# Mutating a minibinder against a viral endodeoxyribonuclease

Target, a putative crossover junction endodeoxyribonuclease from a prokaryotic dsDNA virus: MSKVLRIDCPVVVLIPRKTKEPKKFRVNLNYTNNAHYLEYNKAKKLFKDMVEQILKDTGQDHIKFTKPVDVTAKLYKQSRRRSDKHNFIAANTKFLYDALTELGVLIDDNDDYVKMEVLHETEVDKDNPRVSYVFTERDEV

Starting binder, 71 residues: MSILAELQELIREIYKLPLDPNWKRKLAAIAERAKKLKDPKERRRLLRIAREIRNQFSFAKENAKFARENQ

Predicted complex (target, then binder):
């Protein structure tokens, strides 16, 4: 039987600050390309913490892929404003693959373990912007 | 509803979420500060922060349906 992981990922991560309000870190290439390296690494760790919590809350924290996977991704935008979906999905997917690899869900995120990647048409969900992923383990023996 | 009343109600809602203890302490500090600082501008800023925290920590709950529907 093929293993399937389904996860919705946030597009913003709050970075807590000691004496100031939390800072919004936007997970898209325009923002991440201009972020200070230390801020970038902190955001990745916090994103991983969110992914781990999401997996626990959805009963998926025991899924471990031992075979290559196929991945689909669908961006739900906050507004109908025209935007390059690749900027959002690429940054989010990099954060997610790094998190899943560090959590042991993926063996690795190279061409040997992540095969097909499909980007769906974007949709608008003003109240719940996110990227929805489906990971399907290949069932070849 | 007053800004303070909205903030207090929102914080009660957030406490029902699976929060890290450090974030619970930060929310308690926000609530205490809002009571002491009666400036409406400051209270609205604190309310915005509490809404952002709510959004981050409600994310898993609000999106759990996707994971279950695809089994």
């Amino acid at each position: 039987m093929s293993k399937v992981l389904r996860i919705d990922c946030p597009v913003v991560v709050l970075i807590p600050r000691k004496t100031k309000e939390p800072k919004k870190f936007r997970v898209n290439l325009n923002y991440t390309n201009n972020a200070h390296y230390l801020e970038y690494n902190k955001a990745k760790k916090l994103f991983k913490d969110m992914v781990e919590q999401i997996l626990k809350d959805t009963g998926q924290d025991h899924i471990k892929f031992t075979k290559p996977v196929d991945v689909t991704a669908k961006l739900y935008k906050q507004s109908r404003r025209r935007s390059d979906k690749h900027n959002f999905i690429a940054a989010n997917t990099k954060f997610l693959y790094d998190a899943l690899t560090e959590l042991g869900v993926l063996i690795d995120d190279n061409d040997d373990y992540v095969k097909m990647e499909v980007l769906h048409e974007t949709e608008v969900d003003k109240d719940n912007p996110r990227v929805s992923y489906v990971f399907t383990e290949r069932d070849e023996v | 509803m007053s800004i303070l009343a909205e903030l207090q109600e929102l914080i009660r809602e957030i406490y029902k979420l699976p929060l890290d203890p450090n974030w619970k302490r930060k929310l308690a500090a926000i609530a205490e500060r809002a009571k002491k600082l009666k400036d409406p501008k400051e209270r609205r800023r604190l309310l915005r922060i509490a809404r952002e925290i709510r959004n981050q920590f409600s994310f898993a709950k609000e999106n759990a349906k996707f994971a279950r529907e695809n089994q």

The binder initially lays helix 3 across target strand residues R6 to C9, L14 and K24, helix residues M50, I54, D57 and T58, and nearby loops. All structures and binding effects here are computed, and would need experiments to confirm them.

Every mutation is in the binder. Each mutant is made from, and compared with, the best design so far, called the working design.

## Q56K

Binder Q56, in helix 3, hydrogen-bonds to the target's L14 backbone and rests against its L14 and M50. Is Q56K bad news for binding? Yes, predicted binding weakens.

No reliable pose emerges. A charged lysine may be a poor match for this hydrophobic patch.

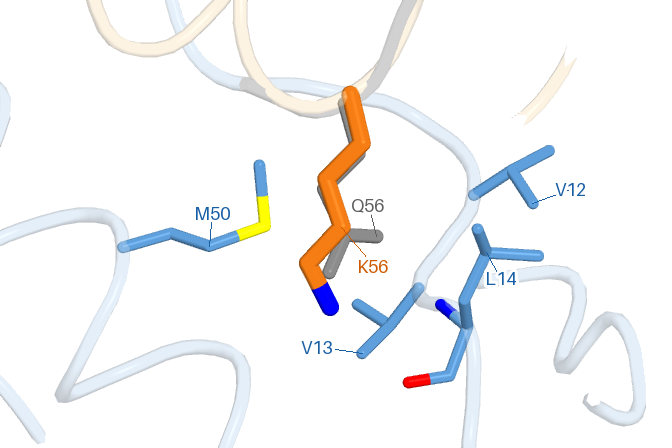
Q56K overlaid on the earlier pose, with the old side chain gray, the new one orange and target V12, V13, L14 and M50 blue. In every panel, a dashed line is a polar contact in that particular model; a bond that most other predictions lack is treated as absent in the text.

## Q56A, A60L and F66R

In helix 3, Q56 contacts target L14 and M50, A60 meets target I54 and D57, and F66 covers target R6, I7, D8 and S132. Does replacing all three weaken binding? Yes, it is predicted to.

The binder's placement is uncertain, and no single mutation can be blamed.

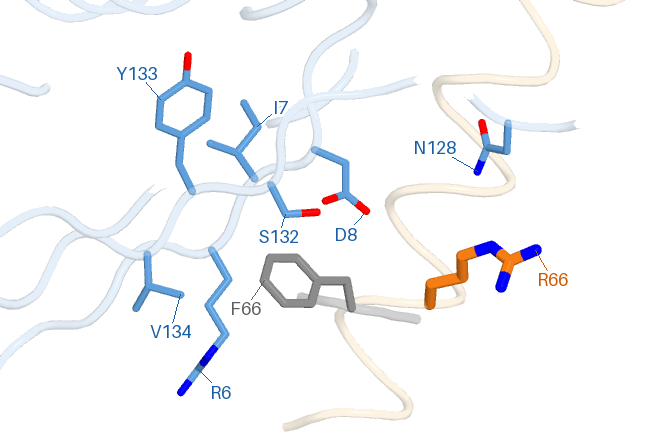
F66R overlaid on the earlier pose, near target R6, I7, D8 and S132.

## L7I, F66A and N70Q

Binder L7, in helix 1, has no lasting target contact. F66 covers the patch around target I7, and N70 touches target R6, also bonding to it through the binder's backbone. Does this mutant bind less or more avidly? Less avidly, by prediction.

Its pose is unresolved. Losing the aromatic ring may matter, but that change is not isolated.

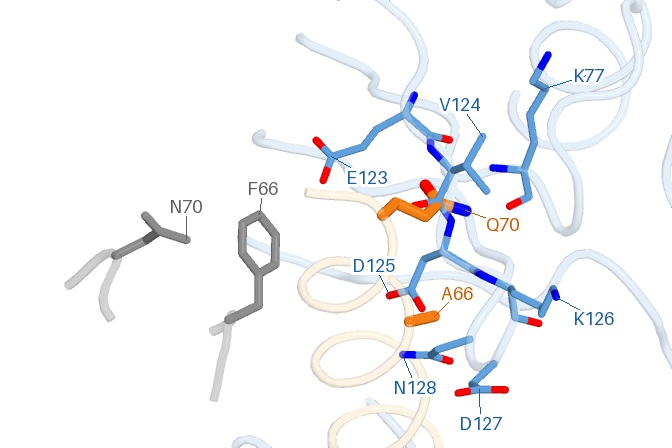
F66A and N70Q overlaid on the earlier pose, with target K77 and E123 to N128.

## A60R

Binder A60 sits against target I54 and D57. Is A60R an improvement or a regression? A regression in computed binding.

No convincing pose results. Arginine could in principle pair with target D57, but may be too bulky here.

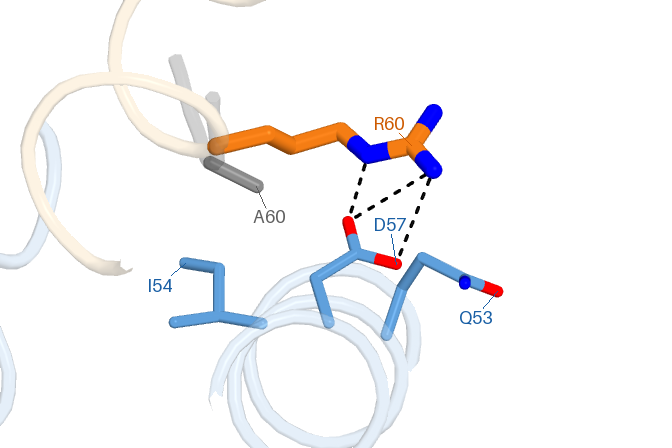
A60R beside target Q53, I54 and D57.

## E13Q, Q56A and F66R

E13, in helix 1, makes no consistent contact, while Q56 bonds to target L14 and F66 lies over target R6 to D8. Do these mutations compromise binding? Yes, the prediction is weaker.

Without a dependable pose, their separate effects remain unclear.

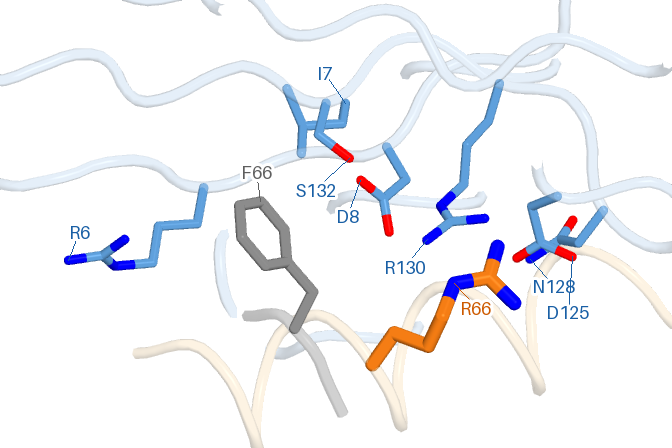
F66R overlaid on the earlier pose, with target R6, D8, N128 and R130.

## I3L, R25K and Q56A

Binder I3 (helix 1) and R25 (helix 2) lack stable contacts, whereas Q56 touches target L14 and M50. Does this mutant enhance binding? No, it reduces modelled binding.

No clear pose forms. Losing the glutamine's hydrogen bond may be costly in this setting, though the other mutations could contribute.

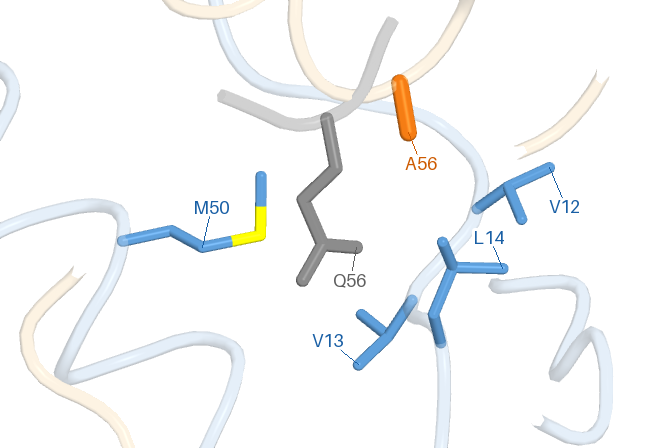
Q56A near target V12, V13, L14 and M50.

## N55Y

N55, in helix 3, has no regular partner on the target. Is N55Y bad news for binding? No, it is very good news: predicted binding is far stronger, and this becomes the working design.

Y55 packs against target V11, V12, K24 and P129, so its broad ring probably buries surface that asparagine cannot reach. The pose shifts, giving binder R54 hydrogen bonds to target N128 and the D127 backbone, and binder R45 added packing against target E21. Binder W23 leaves target P16 and P22, and binder F59 leaves target R130.

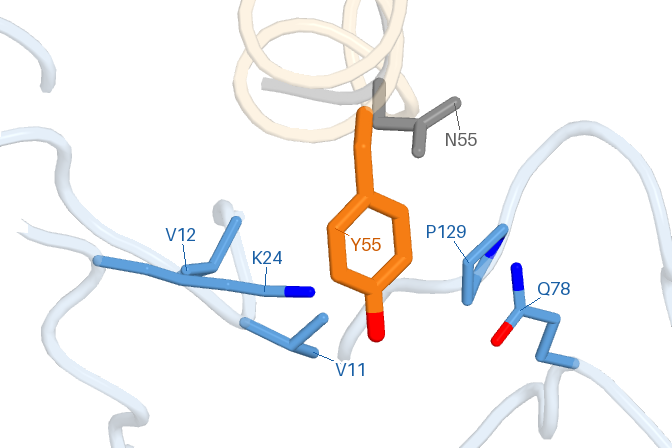
N55Y with target V11, V12, K24 and P129, the old binder overlaid on the new pose.

## F66R

Binder F66 now touches target R6, T58 and Q60. Does F66R alone weaken binding? Yes, it is expected to.

R66 only grazes target N128, and the binder moves. Its W23 regains target P16 and P22 and its K26 bonds to the target's R17 backbone, but its R54 bonds and R45 packing disappear. The ring may help steady the working design's particular pose.

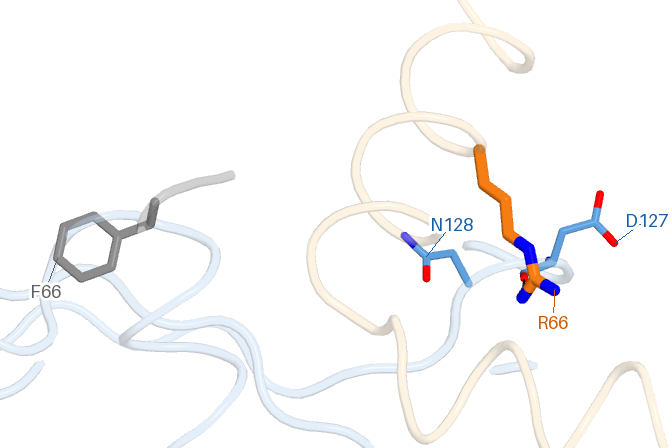
F66R with target D127 and N128, the old binder overlaid on the new pose.

## E52W, F59R and K61Y

In helix 3, E52 touches target L14 and forms a salt bridge with target K24. F59 nestles among target D8, C9, P10, M50 and I54, while K61 brushes target N128. Does this mutant bind less or more avidly? Far less avidly, as modelled.

It has no trustworthy pose. Removing a salt bridge and putting charge into a largely nonpolar patch are both plausible causes.

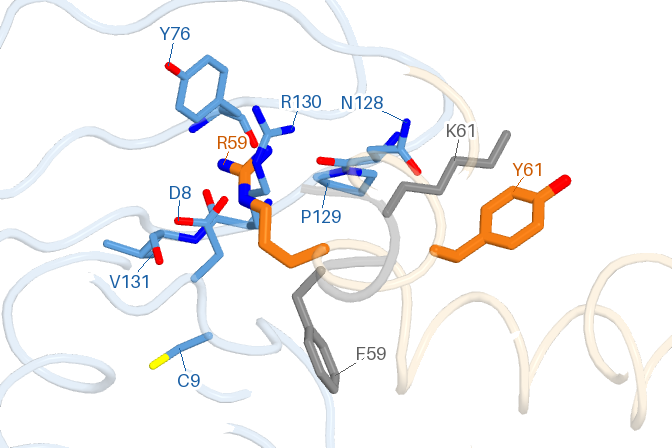
F59R and K61Y overlaid on the earlier pose, near target D8, C9, N128 and R130.

## R45N, R54Y and E62D

Also in helix 3, R45 pairs with target E21, and R54 bonds to target D127 and N128. E62 pairs with target R6 and touches the target's R130 and like-charged D8. Is this mutant an improvement or a regression? A large predicted regression.

The pose is undetermined. Several polar links are probably disturbed at once, and their costs cannot be separated.

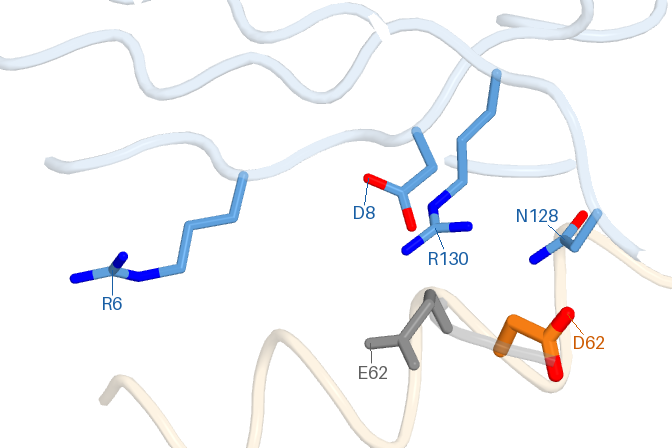
E62D near target R6, D8, N128 and R130.

## Y55Q

Binder Y55 lies against target V11, V12, K24 and P129. Does Y55Q compromise binding? Yes, computed binding falls sharply.

No reliable pose remains. Glutamine and asparagine both trail tyrosine, suggesting that this surface prefers a ring to an amide.

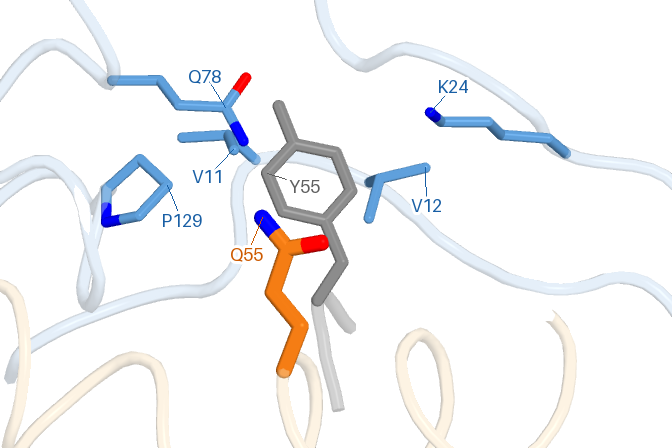
Y55Q overlaid on the earlier pose, with target V11, V12, K24 and P129.

## Q8E

Binder Q8, in helix 1, has no persistent target contact. Does Q8E enhance binding? No, it greatly reduces predicted binding.

The binder cannot be placed with confidence. The mutation adds negative charge, but the contacts do not explain the loss.

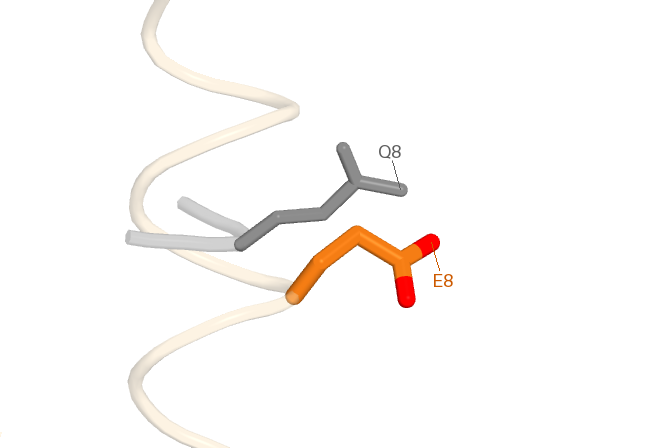
Q8E, with no target residue close enough to draw.

## R33K, Q56A and F66R

R33, in helix 2, lacks a steady partner. Q56 bonds to target L14 and touches target M50, while F66 meets target R6, T58 and Q60. Is this combination bad news for binding? No, predicted binding is far stronger, and all three mutations join N55Y in the working design.

K33 still has no stable contact, A56 rests on target L14, and R66 lies against target R6 while forming a salt bridge with target D8. The pose shifts: binder Q8 reaches target P16 and R17, while binder W23 and E52 stop packing against target L14.

Binder Y15 bonds to the L14 backbone in this pose, so the smaller alanine may leave room for helix 1 to engage. No mutation earns sole credit, however. F66R alone fares worse, as do the earlier combinations containing Q56A, which suggests that context matters.

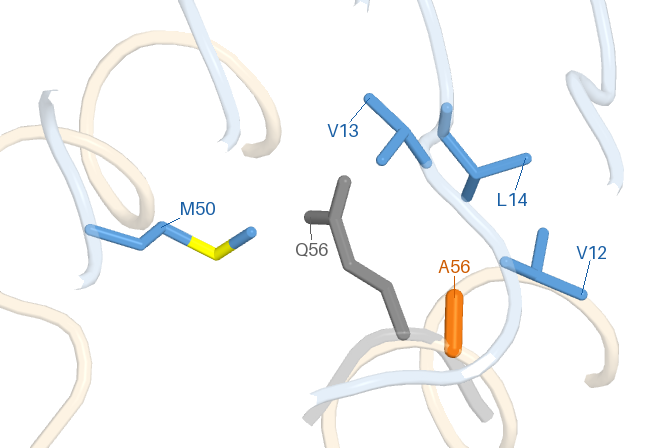
Q56A beside target V12, V13, L14 and M50.

## I30L, Y55Q and E62Q

I30, in helix 2, makes no lasting contact. Y55 now only skims target Q78, D127 and P129, and E62 touches target D8 and R130. Do these mutations weaken binding? Yes, severely, according to the prediction.

No settled pose appears. Y55Q is a suspect given its earlier result, although the tyrosine's light contacts here hardly explain such a loss.

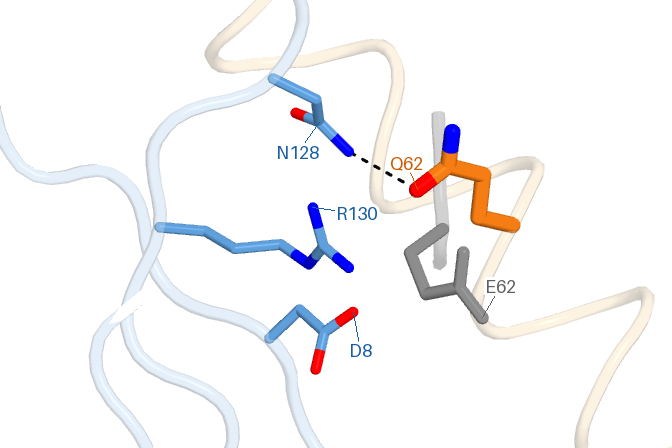
E62Q near target D8, N128 and R130.

## Q8E in the shifted pose

Binder Q8 now fits against target P16, R17 and P22, hydrogen-bonding to the backbone of target R17 and K20. Does the Q8E mutant bind less or more avidly? Far less avidly, by computation.

Its placement is unreliable. Glutamate cannot donate hydrogen bonds as glutamine does, and target E21 might repel it. Because Q8E also fares badly without these contacts, a broader effect of charge is possible.

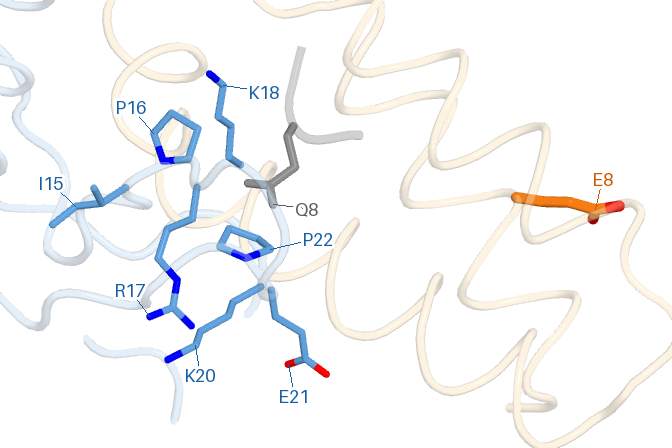
Q8E overlaid on the earlier pose, with target P16, R17, K20, E21 and P22.

## Y15H

Y15, in helix 1, bonds to the target's L14 backbone and sits among its L14, L46 and M50. Is Y15H an improvement or a regression? A steep regression in predicted binding.

H15 holds no steady contact. The pose shifts, with binder Q8 leaving target P16 and R17, binder W23 returning to target L14, and binder R54 to target D127 and N128. Histidine is probably too short and polar to anchor helix 1 here.

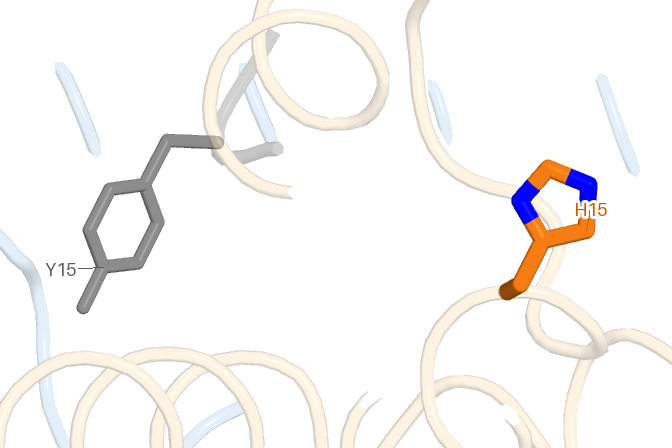
Y15H, with the old binder overlaid on the new pose and no target residue close enough to draw.

## What this target wants

The best design overall carries R33K, N55Y, Q56A and F66R, and is predicted to bind far better than the start.

Final sequence: MSILAELQELIREIYKLPLDPNWKRKLAAIAEKAKKLKDPKERRRLLRIAREIRYAFSFAKENAKRARENQ

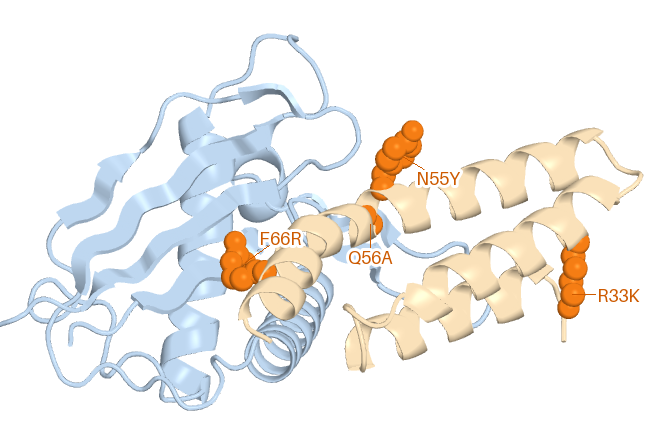
The final complex, with the target pale blue, the binder pale orange and side chains that differ from the start as orange spheres.

The predictions favor a binder that engages through both helices 1 and 3. At the center, they favor nonpolar cover: binder I11, Y15, I53 and a small A56 on target L14, and aromatic F57 and F59 on target M50. Single mutations support tyrosine at binder position 15, neutral glutamine at 8 for the target's loop backbone, and tyrosine at 55, though that ring touches only lightly in the final pose.

At the edges, the model pairs opposite charges: binder R45 and R48 with target E21, binder E52 with target K24, and binder R66 with target D8. A56 and R66 are favored only as part of the set with K33 and Y55.

In the settings tried, the predictions argue against glutamate at binder position 8, histidine at 15, an amide at 55, lysine at 56 and arginine at 60.